# Nanobody mutations at the surface of a Calx-beta protein

The target was a Calx-beta domain-containing protein from Chitinophaga.

Target sequence: MPYKPYLLILCALAIMSGSCKKKNGPGGTVIPPPAPEAELVVSVPNINLNSDVNAAQGPTLTVTMKITSTPLPAQGVNIVVTVLDPAGVPIPQNAVTTITGDTITVTIIGLPSLKVADVTITVTSKAKPTNTKTYKFGVMNKTP

Starting nanobody, numbered sequentially along its chain: EVQLVESGGGLVQAGGSLRLSCVASGIGANLDYMAWYRQPPGNERDWVATIFDGKTYYADSVKGRFTVSRDNAKNTLYLQMNSLEPEDTATYYCWDMLKDIWGQGTLVTVSS

The two are predicted to dock like this:
């Protein structure tokens, strides 16, 4: 029990603080600087960015994106997808997004028949929200 | 972090006017990619207006009565609402489309 003890309880605290009879540690703790996070660079190889020439063969389109900057953000990225029909109405997206390593797969839904929809995809570092990139393109669902 | 705060709601008689404001605070909101939605009491949130890449779009029910504008120096998006009708009664929200961030809303009540 005690073991005048103190011991087990105090030793847990002592380990955290450096001992029950604490020797005060040196002033200040040296924390290593966080690793620098690279500015995001993303390739969108199956899309003509800033263009309306992209086509879908139905109401959905799969967009493949690859983060080419290194190192990858340590806590990952958030993806925001916005789609606008030609009347300016946002088309709801279920955010079907798969992220595996450096690869992001986005499935865009609700593309209106024979009309150009405006798409934006924003990739943002979870750890550094100012590290963000936005990609824009138009896409037509070619099916009646 | 970006935050959106709507203001300017209140009680107004039919035929009256209100101007709503959506102030964006934090790092660099882009006022060219914003929308206004409204939620009437007991109903789902409805689209009202969009500004996208600097172009403006309106729901048919508000076309000609509502106007979106912005003041980039003040980081503020506006919704000018004229010729208000009781059916315009709702909580109005602004939405930052690029960041997927919503404001808390401002209540507009239009009495007959």
């Amino acid at each position: 029990m005690p073991y005048k003890p103190y011991l087990l309880i105090l030793c847990a605290l002592a380990i955290m603080s450096g001992s029950c009879k604490k020797k005060n540690g040196p002033g200040g703790t040296v924390i290593p600087p966080p690793a620098p996070e690279a500015e995001l660079v993303v390739s969108v190889p199956n899309i003509n960015l800033n263009s309306d020439v992209n086509a879908a063969q139905g109401p959905t389109l799969t967009v493949t994106m690859k983060i080419t900057s290194t190192p990858l953000p340590a806590q990952g990225v958030n993806i925001v997808v916005t789609v606008l029909d030609p009347a300016g109405v946002p088309i709801p997206q279920n955010a079907v997004t798969t992220i595996t390593g450096d690869t992001i797969t986005v499935t865009i839904i609700g593309l209106p028949s024979l009309k150009v929809a405006d798409v934006t995809i924003t990739v943002t570092s979870k750890a550094k929200p100012t590290n963000t990139k936005t990609y824009k393109f138009g896409v037509m669902n070619k099916t009646p | 972090e970006v935050q959106l705060v709507e203001s300017g709601g209140g009680l107004v008689q039919a035929g009256g006017s209100l101007r709503l404001s959506c102030v964006a605070s934090g790092i660099g909101a882009n006022l060219d990619y914003m929308a206004w939605y409204r939620q009437p009491p007991g109903n789902e949130r409805d689209w009202v207006a969009t500004i996208f890449d600097g172009k403006t779009y309106y729901a048919d029910s508000v076309k000609g009565r509502f106007t979106v504008s912005r003041d980039n120096a003040k980081n503020t998006l506006y919704l000018q609402m004229n010729s208000l009708e009781p059916e315009d009664t709702a909580t109005y929200y602004c939405w930052d489309m690029l960041k997927d961030i919503w404001g808390q809303g401002t209540l507009v009540t239009v009495s007959s």

Every structure and outcome here is a computed prediction, not a laboratory measurement.

## CDR1 and CDR3

The first candidate, D32E, yielded a binder predicted to be looser than the start. Neither Asp32 in the binder's CDR1 nor the longer glutamate made steady contact with the target. Elsewhere, binder Met97 gained packing on target Pro90, while binder Tyr33, Phe52 and Leu98 lost packing on target Lys136, Asp118 and Thr120, respectively. The cost was presumably indirect, and the start remained the working design.

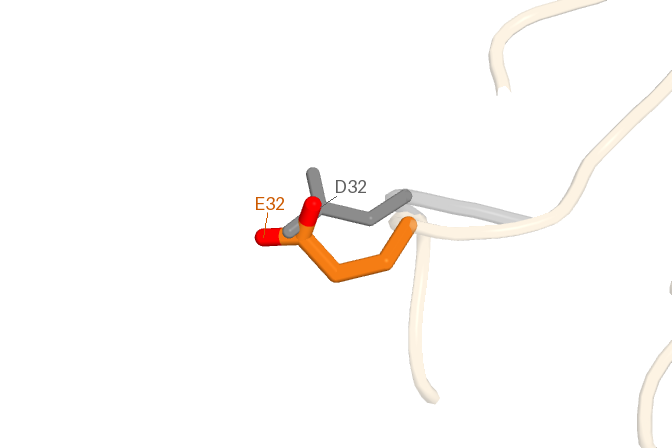
D32E, with the old side chain gray and the new one orange; target residues, otherwise blue, are too distant to appear. Throughout, dashed lines are the polar contacts of just the one model drawn; the text follows the consensus of the predictions, so the two can differ.

Next came L98I in CDR3, and predicted affinity worsened greatly. Binder Leu98 had rested against target Thr120 and made a backbone hydrogen bond to Thr122. With isoleucine, no reliable binding arrangement emerged. Isoleucine branches closer to the backbone, which may have been awkward with these neighbouring residues.

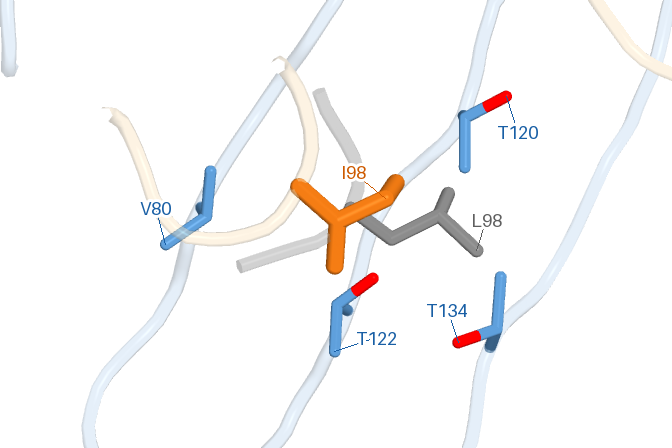
L98I with target Val80, Thr120, Thr122 and Thr134.

## CDR2 and its neighbours

As I read the prediction, F52D, D53E and Y57L together were a large loss for binding. Binder Phe52 had covered target Leu84, Asp118 and Thr120, binder Asp53 had formed a salt bridge with target Lys136, and binder Tyr57 had lain against target Ala87 and Gly88. The candidate could not be placed with confidence. A new carboxylate near target Asp118 might have been repelled, but no single mutation could be blamed.

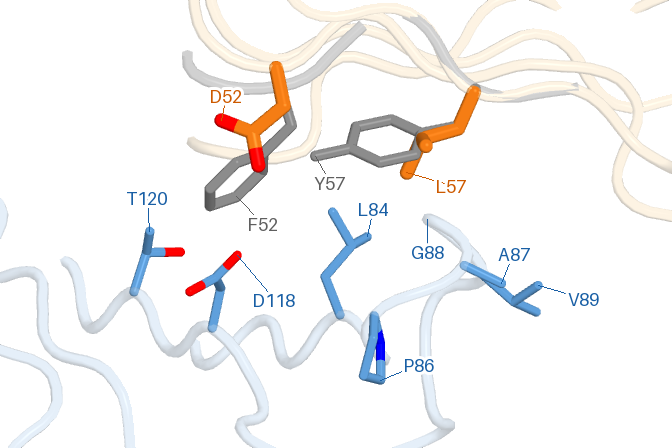
F52D and Y57L, overlaid on the earlier pose, with target Leu84, Ala87, Gly88, Asp118 and Thr120.

Our model estimated that M97P sharply diminished binding. Binder Met97 had met target Thr82 through both packing and a backbone hydrogen bond, and the proline version had no convincing fit. Proline lacks an amide hydrogen and restricts the backbone, so it probably could not support this particular arrangement of CDR3.

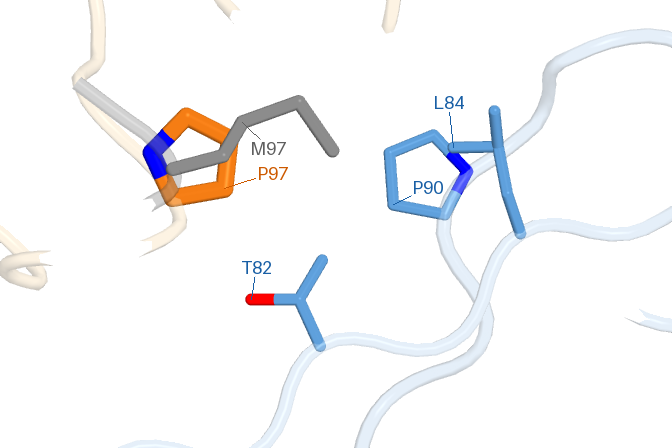
M97P, overlaid on the earlier pose, with target Thr82, Leu84 and Pro90.

Y33N, T50I and Y57H, applied together, yielded a far looser predicted binder. Binder Tyr33 had packed against and hydrogen-bonded to target Lys136. Binder Thr50 had touched target Leu84 and bonded to the Gly88 backbone, in the loop that binder Tyr57 also contacted. Isoleucine lacks threonine's hydroxyl, and both tyrosines became smaller, but the new complex was too uncertain to show which change mattered.

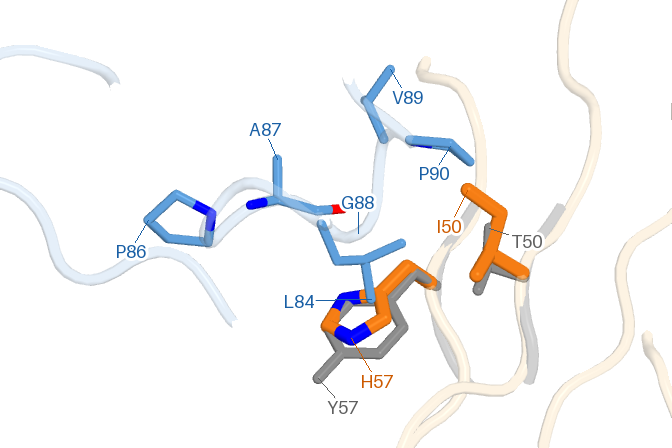
Y57H and T50I, overlaid on the earlier pose, with target Leu84 and Pro86 through Pro90.

With Y57W alone, predicted affinity fell steeply. Binder Tyr57 had sat against target Ala87 and Gly88, whereas tryptophan left the binder without a dependable position. Such small target residues let a ring approach the backbone closely, and the larger indole may not have fitted there.

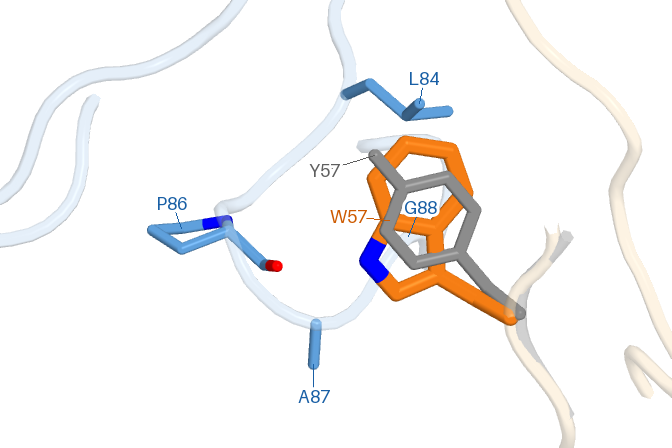
Y57W, overlaid on the earlier pose, with target Leu84, Pro86, Ala87 and Gly88.

## CDR3 and the target's threonines

The way I saw it, K99Y was a predicted gain for binding. Binder Lys99 had only grazed target Val80, while the tyrosine packed against target Thr122. Threonine offers a methyl group as well as a hydroxyl, and a broad ring plausibly covered that surface better than a flexible, charged chain. Tyr99 entered the working design.

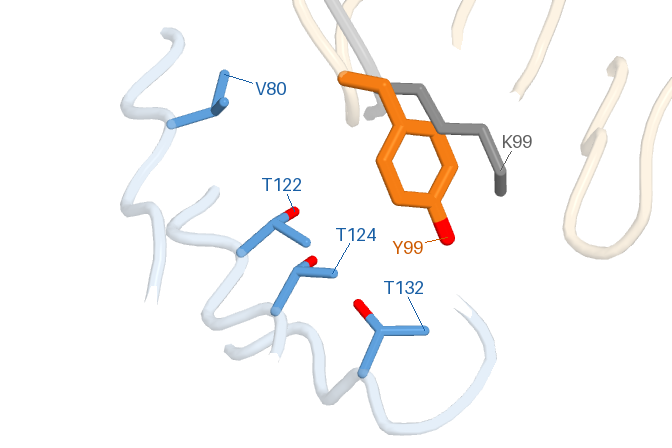
K99Y with target Val80, Thr122, Thr124 and Thr132.

M97P was then tried on this new background, and our model estimated that it greatly diminished binding. Binder Met97 had still supplied packing and a backbone hydrogen bond at target Thr82, and its replacement again gave no credible complex. Tyr99 was apparently not enough to make up the loss.

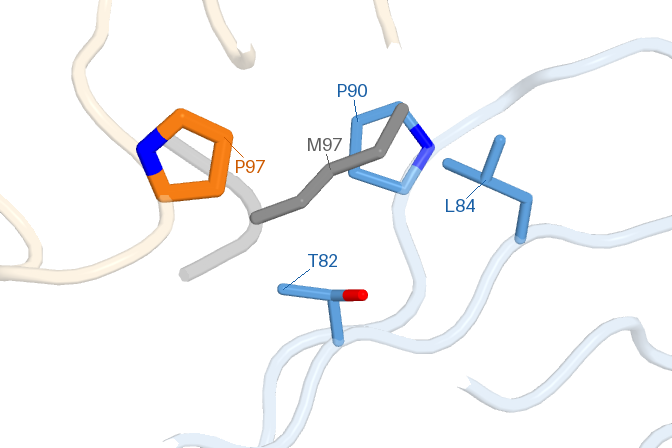
M97P with target Thr82, Leu84 and Pro90.

Combining D32E, L98I and Y99R yielded a binder expected to be much looser. Binder Asp32 had no lasting contact, but Leu98 and Tyr99 had between them engaged target Thr120 and Thr122. Disturbing both may explain why the candidate found no clear placement. Two of these mutations had already done poorly alone, so the arginine's share was unknown.

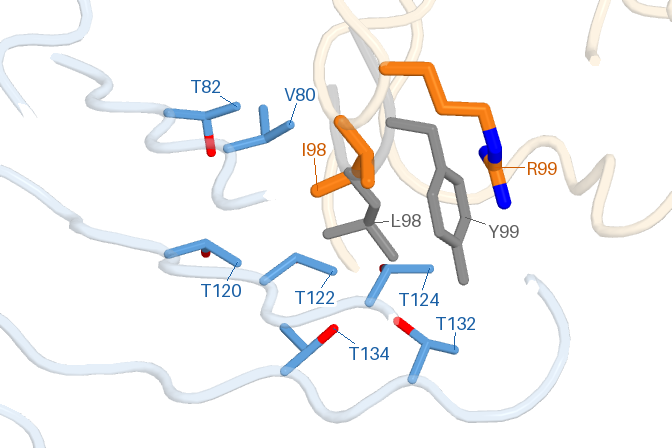
L98I and Y99R with target residues including Val80, Thr82, Thr120 and Thr122.

## CDR2 and CDR3 across the target's strands

The next candidate carried F52K, D53G and M97P, and predicted affinity was roughly maintained. Binder Phe52 had packed on target Leu84 and Asp118; lysine kept the Leu84 contact and hydrogen-bonded to target Thr82 and Thr120. Binder Gly53 gave up the salt bridge to target Lys136, and binder Pro97 met target Pro90 instead of Thr82.

The nanobody shifted, bringing its Tyr33 onto target Thr82, Leu84 and Pro90. Its Ile27, Trp47 and Tyr57 lost contact with target Thr130, Pro90 and Ala87, respectively. Proline could therefore be accommodated in a different pose, but gains and losses seemed to cancel, and the working design stayed unchanged.

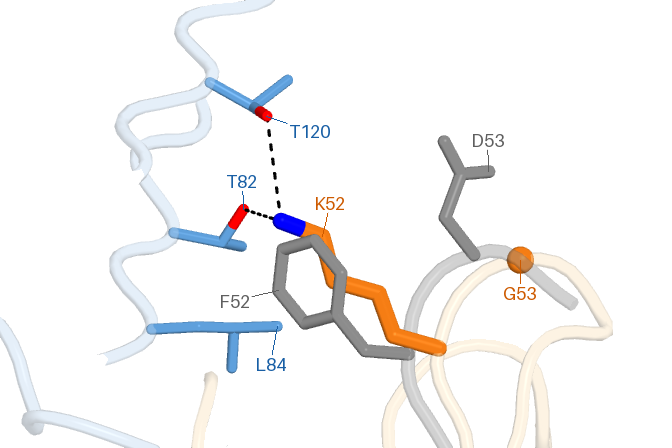
F52K and D53G, with the old binder overlaid on the new pose, beside target Thr82, Leu84 and Thr120.

I read F52K, M97I and Y99R as a heavy loss for predicted binding. They replaced the binder side chains that had packed on target Leu84, Asp118, Thr82 and Thr122, and no trustworthy arrangement resulted. The contacts could not single out a cause, though Lys52 evidently did not secure the interface in every combination.

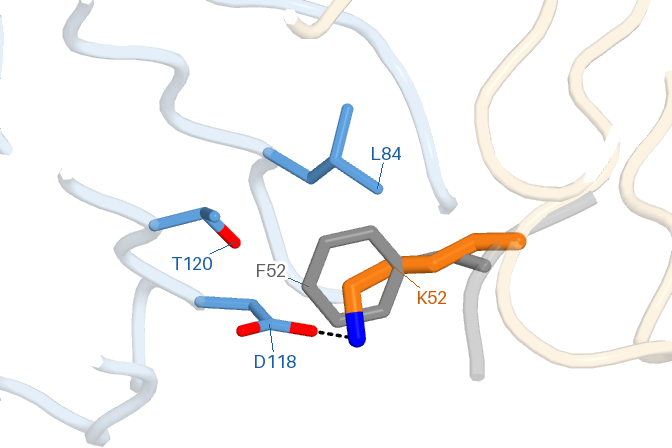
F52K with target Leu84, Asp118 and Thr120.

Our model estimated that D53K, Y99S and D100Y severely weakened binding. Binder Asp53 had paired with target Lys136, while binder Tyr99 and Asp100 had touched target Thr122 and Val80, respectively. The candidate's placement was unresolved. Charge reversal near a lysine, loss of one ring and crowding by another were all possible contributors.

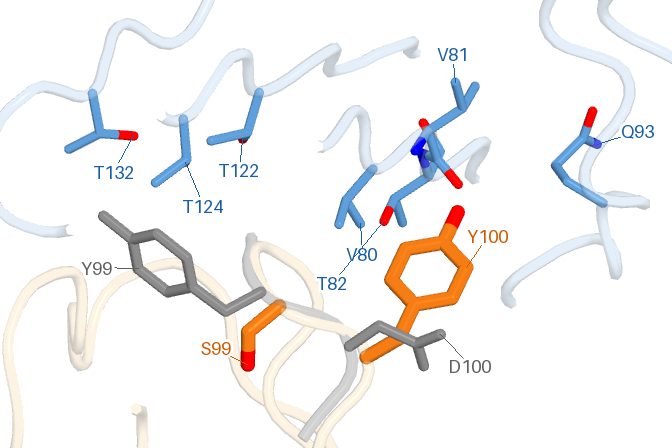
D100Y and Y99S, overlaid on the earlier pose, with target residues including Val80, Thr82 and Thr122.

F52K, M97P and L98I, applied to the working design, yielded a tighter predicted binder. Binder Lys52 kept phenylalanine's contact with target Leu84 and added a hydrogen bond to Thr120, despite lying near the target's positive Lys136. Binder Pro97 moved from target Thr82 to Pro90, and binder Ile98 traded target Thr120 and Thr122 for Val80 and Thr82.

As the pose shifted, binder Tyr33 settled on target Thr82 and Leu84 and hydrogen-bonded to the Val83 backbone. Binder Ile27 and Trp47 left target Thr130 and Pro90, and the salt bridge from binder Asp53 disappeared. M97P and L98I had each been very unfavourable alone, which suggested that the mutations depended on one another to support the new arrangement. All three were carried forward.

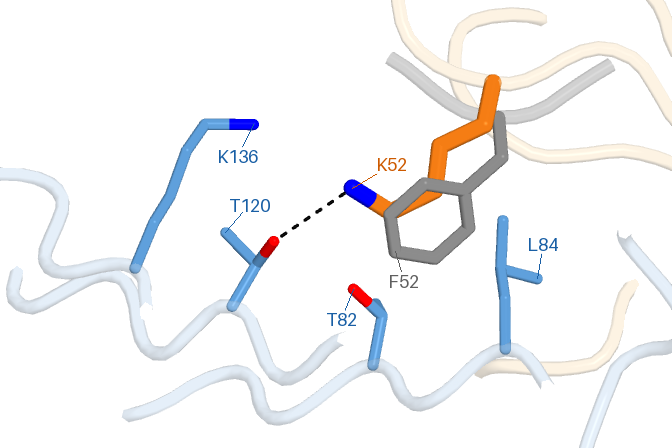
F52K, with the old binder overlaid on the new pose, beside target Thr82, Leu84, Thr120 and Lys136.

K52R followed, and predicted affinity improved. Binder Arg52 retained lysine's contacts with target Leu84 and Thr120, adding hydrogen bonds to target Thr82 and the Asp118 backbone, plus a salt bridge with Asp118. Arginine's guanidinium group can donate hydrogen bonds in several directions, which probably outweighed the continuing proximity of target Lys136. Binder Thr50 also gained packing on target Pro90, while binder Ile98 lost target Thr82. Arg52 joined the working design.

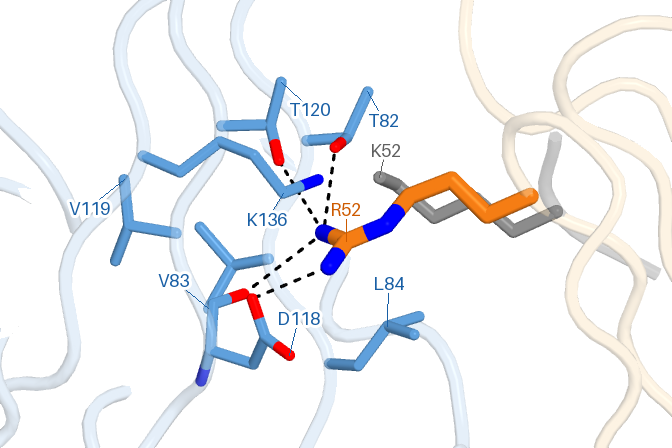
K52R with target residues including Thr82, Leu84, Asp118, Thr120 and Lys136.

## CDR1 and CDR2 beside the target's Pro90 loop

To my eye, Y33T was a major loss for modelled binding. Binder Tyr33 had spanned target Thr82, Leu84 and Pro90 while bonding to the Val83 backbone, and the threonine version had no well-defined complex. Threonine keeps a hydroxyl, but it likely lacked the reach and flat surface needed here.

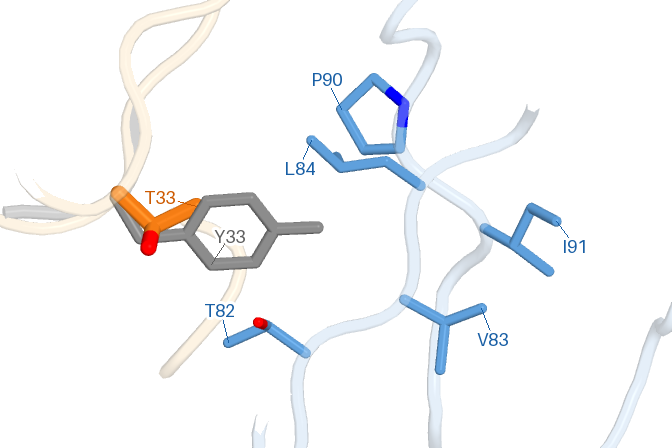
Y33T, overlaid on the earlier pose, with target Thr82, Val83, Leu84, Pro90 and Ile91.

Our model estimated that Y33T, R52V and P97Y drastically diminished binding. The binder lost the Tyr33 ring, the Arg52 side chain that linked target Thr82, Asp118 and Thr120, and the compact Pro97 against target Pro90. No reliable fit remained. Since Y33T had been so damaging alone, this said little about the other two.

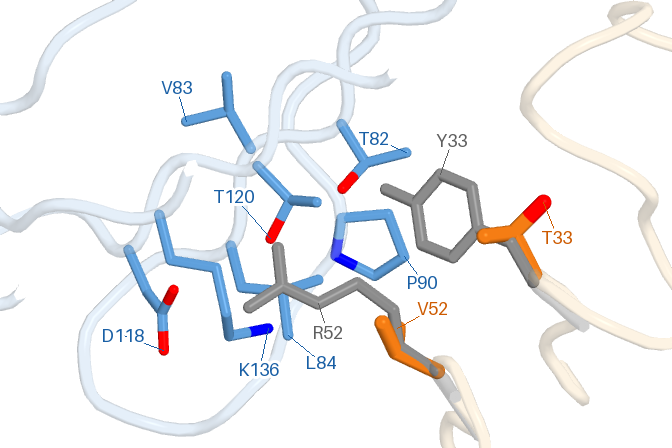
R52V and Y33T, overlaid on the earlier pose, with target Thr82, Leu84, Pro90, Asp118 and Thr120.

T50M yielded a binder predicted to be far looser. Binder Thr50 had hydrogen-bonded to the backbone of target Gly88 and nestled against Pro90. With methionine, the binding geometry became uncertain, perhaps because a longer side chain without a hydroxyl both lost that bond and crowded the loop.

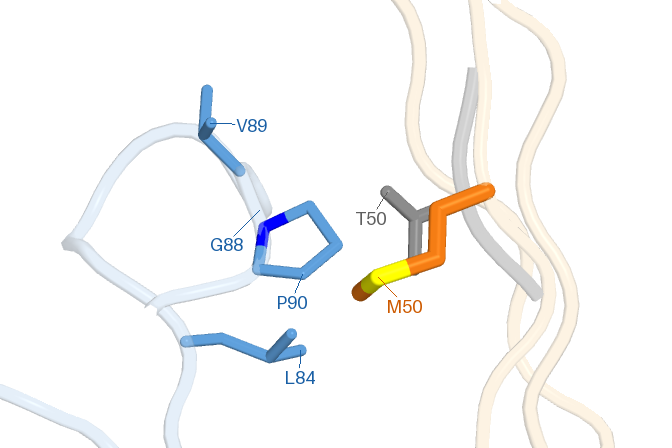
T50M, overlaid on the earlier pose, with target Leu84, Gly88, Val89 and Pro90.

## The whole interface

The best design carried F52R, M97P, L98I and K99Y relative to the start. It was predicted to bind far better, with a confidently modelled interface.

Final sequence: EVQLVESGGGLVQAGGSLRLSCVASGIGANLDYMAWYRQPPGNERDWVATIRDGKTYYADSVKGRFTVSRDNAKNTLYLQMNSLEPEDTATYYCWDPIYDIWGQGTLVTVSS

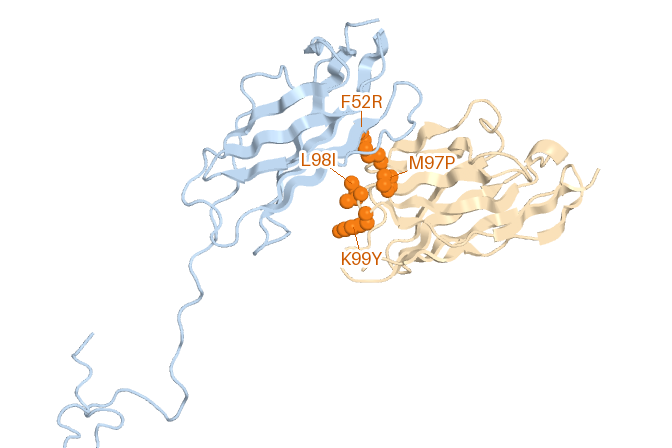
The final complex, with the target pale blue, the binder pale orange and side chains that differ from the start as orange spheres.

The predictions favoured a binder that joined the target's strand surface to its Ala87–Pro92 loop. On the strands, they favoured arginine at binder position 52, bonding to target Thr82, Asp118 and Thr120, and tyrosine at 33, covering target Thr82 and Leu84 while reaching the Val83 backbone. Binder Ile98 added hydrophobic contact with target Val80.

Along the loop, they favoured a small hydrogen-bonding threonine at binder position 50 and tyrosine over tryptophan at 57. Binder Pro97 and Trp95 met target Pro90, and framework Trp47 covered target Ala87 through Val89, although neither tryptophan was ever varied. Binder Tyr99 helped when introduced but was not among the final contacts.

The predictions argued against shrinking binder position 33, adding bulk at 50 or 57, or introducing Pro97 or Ile98 singly. Those two were favoured only together, alongside a long, positively charged side chain at 52 and a shifted pose.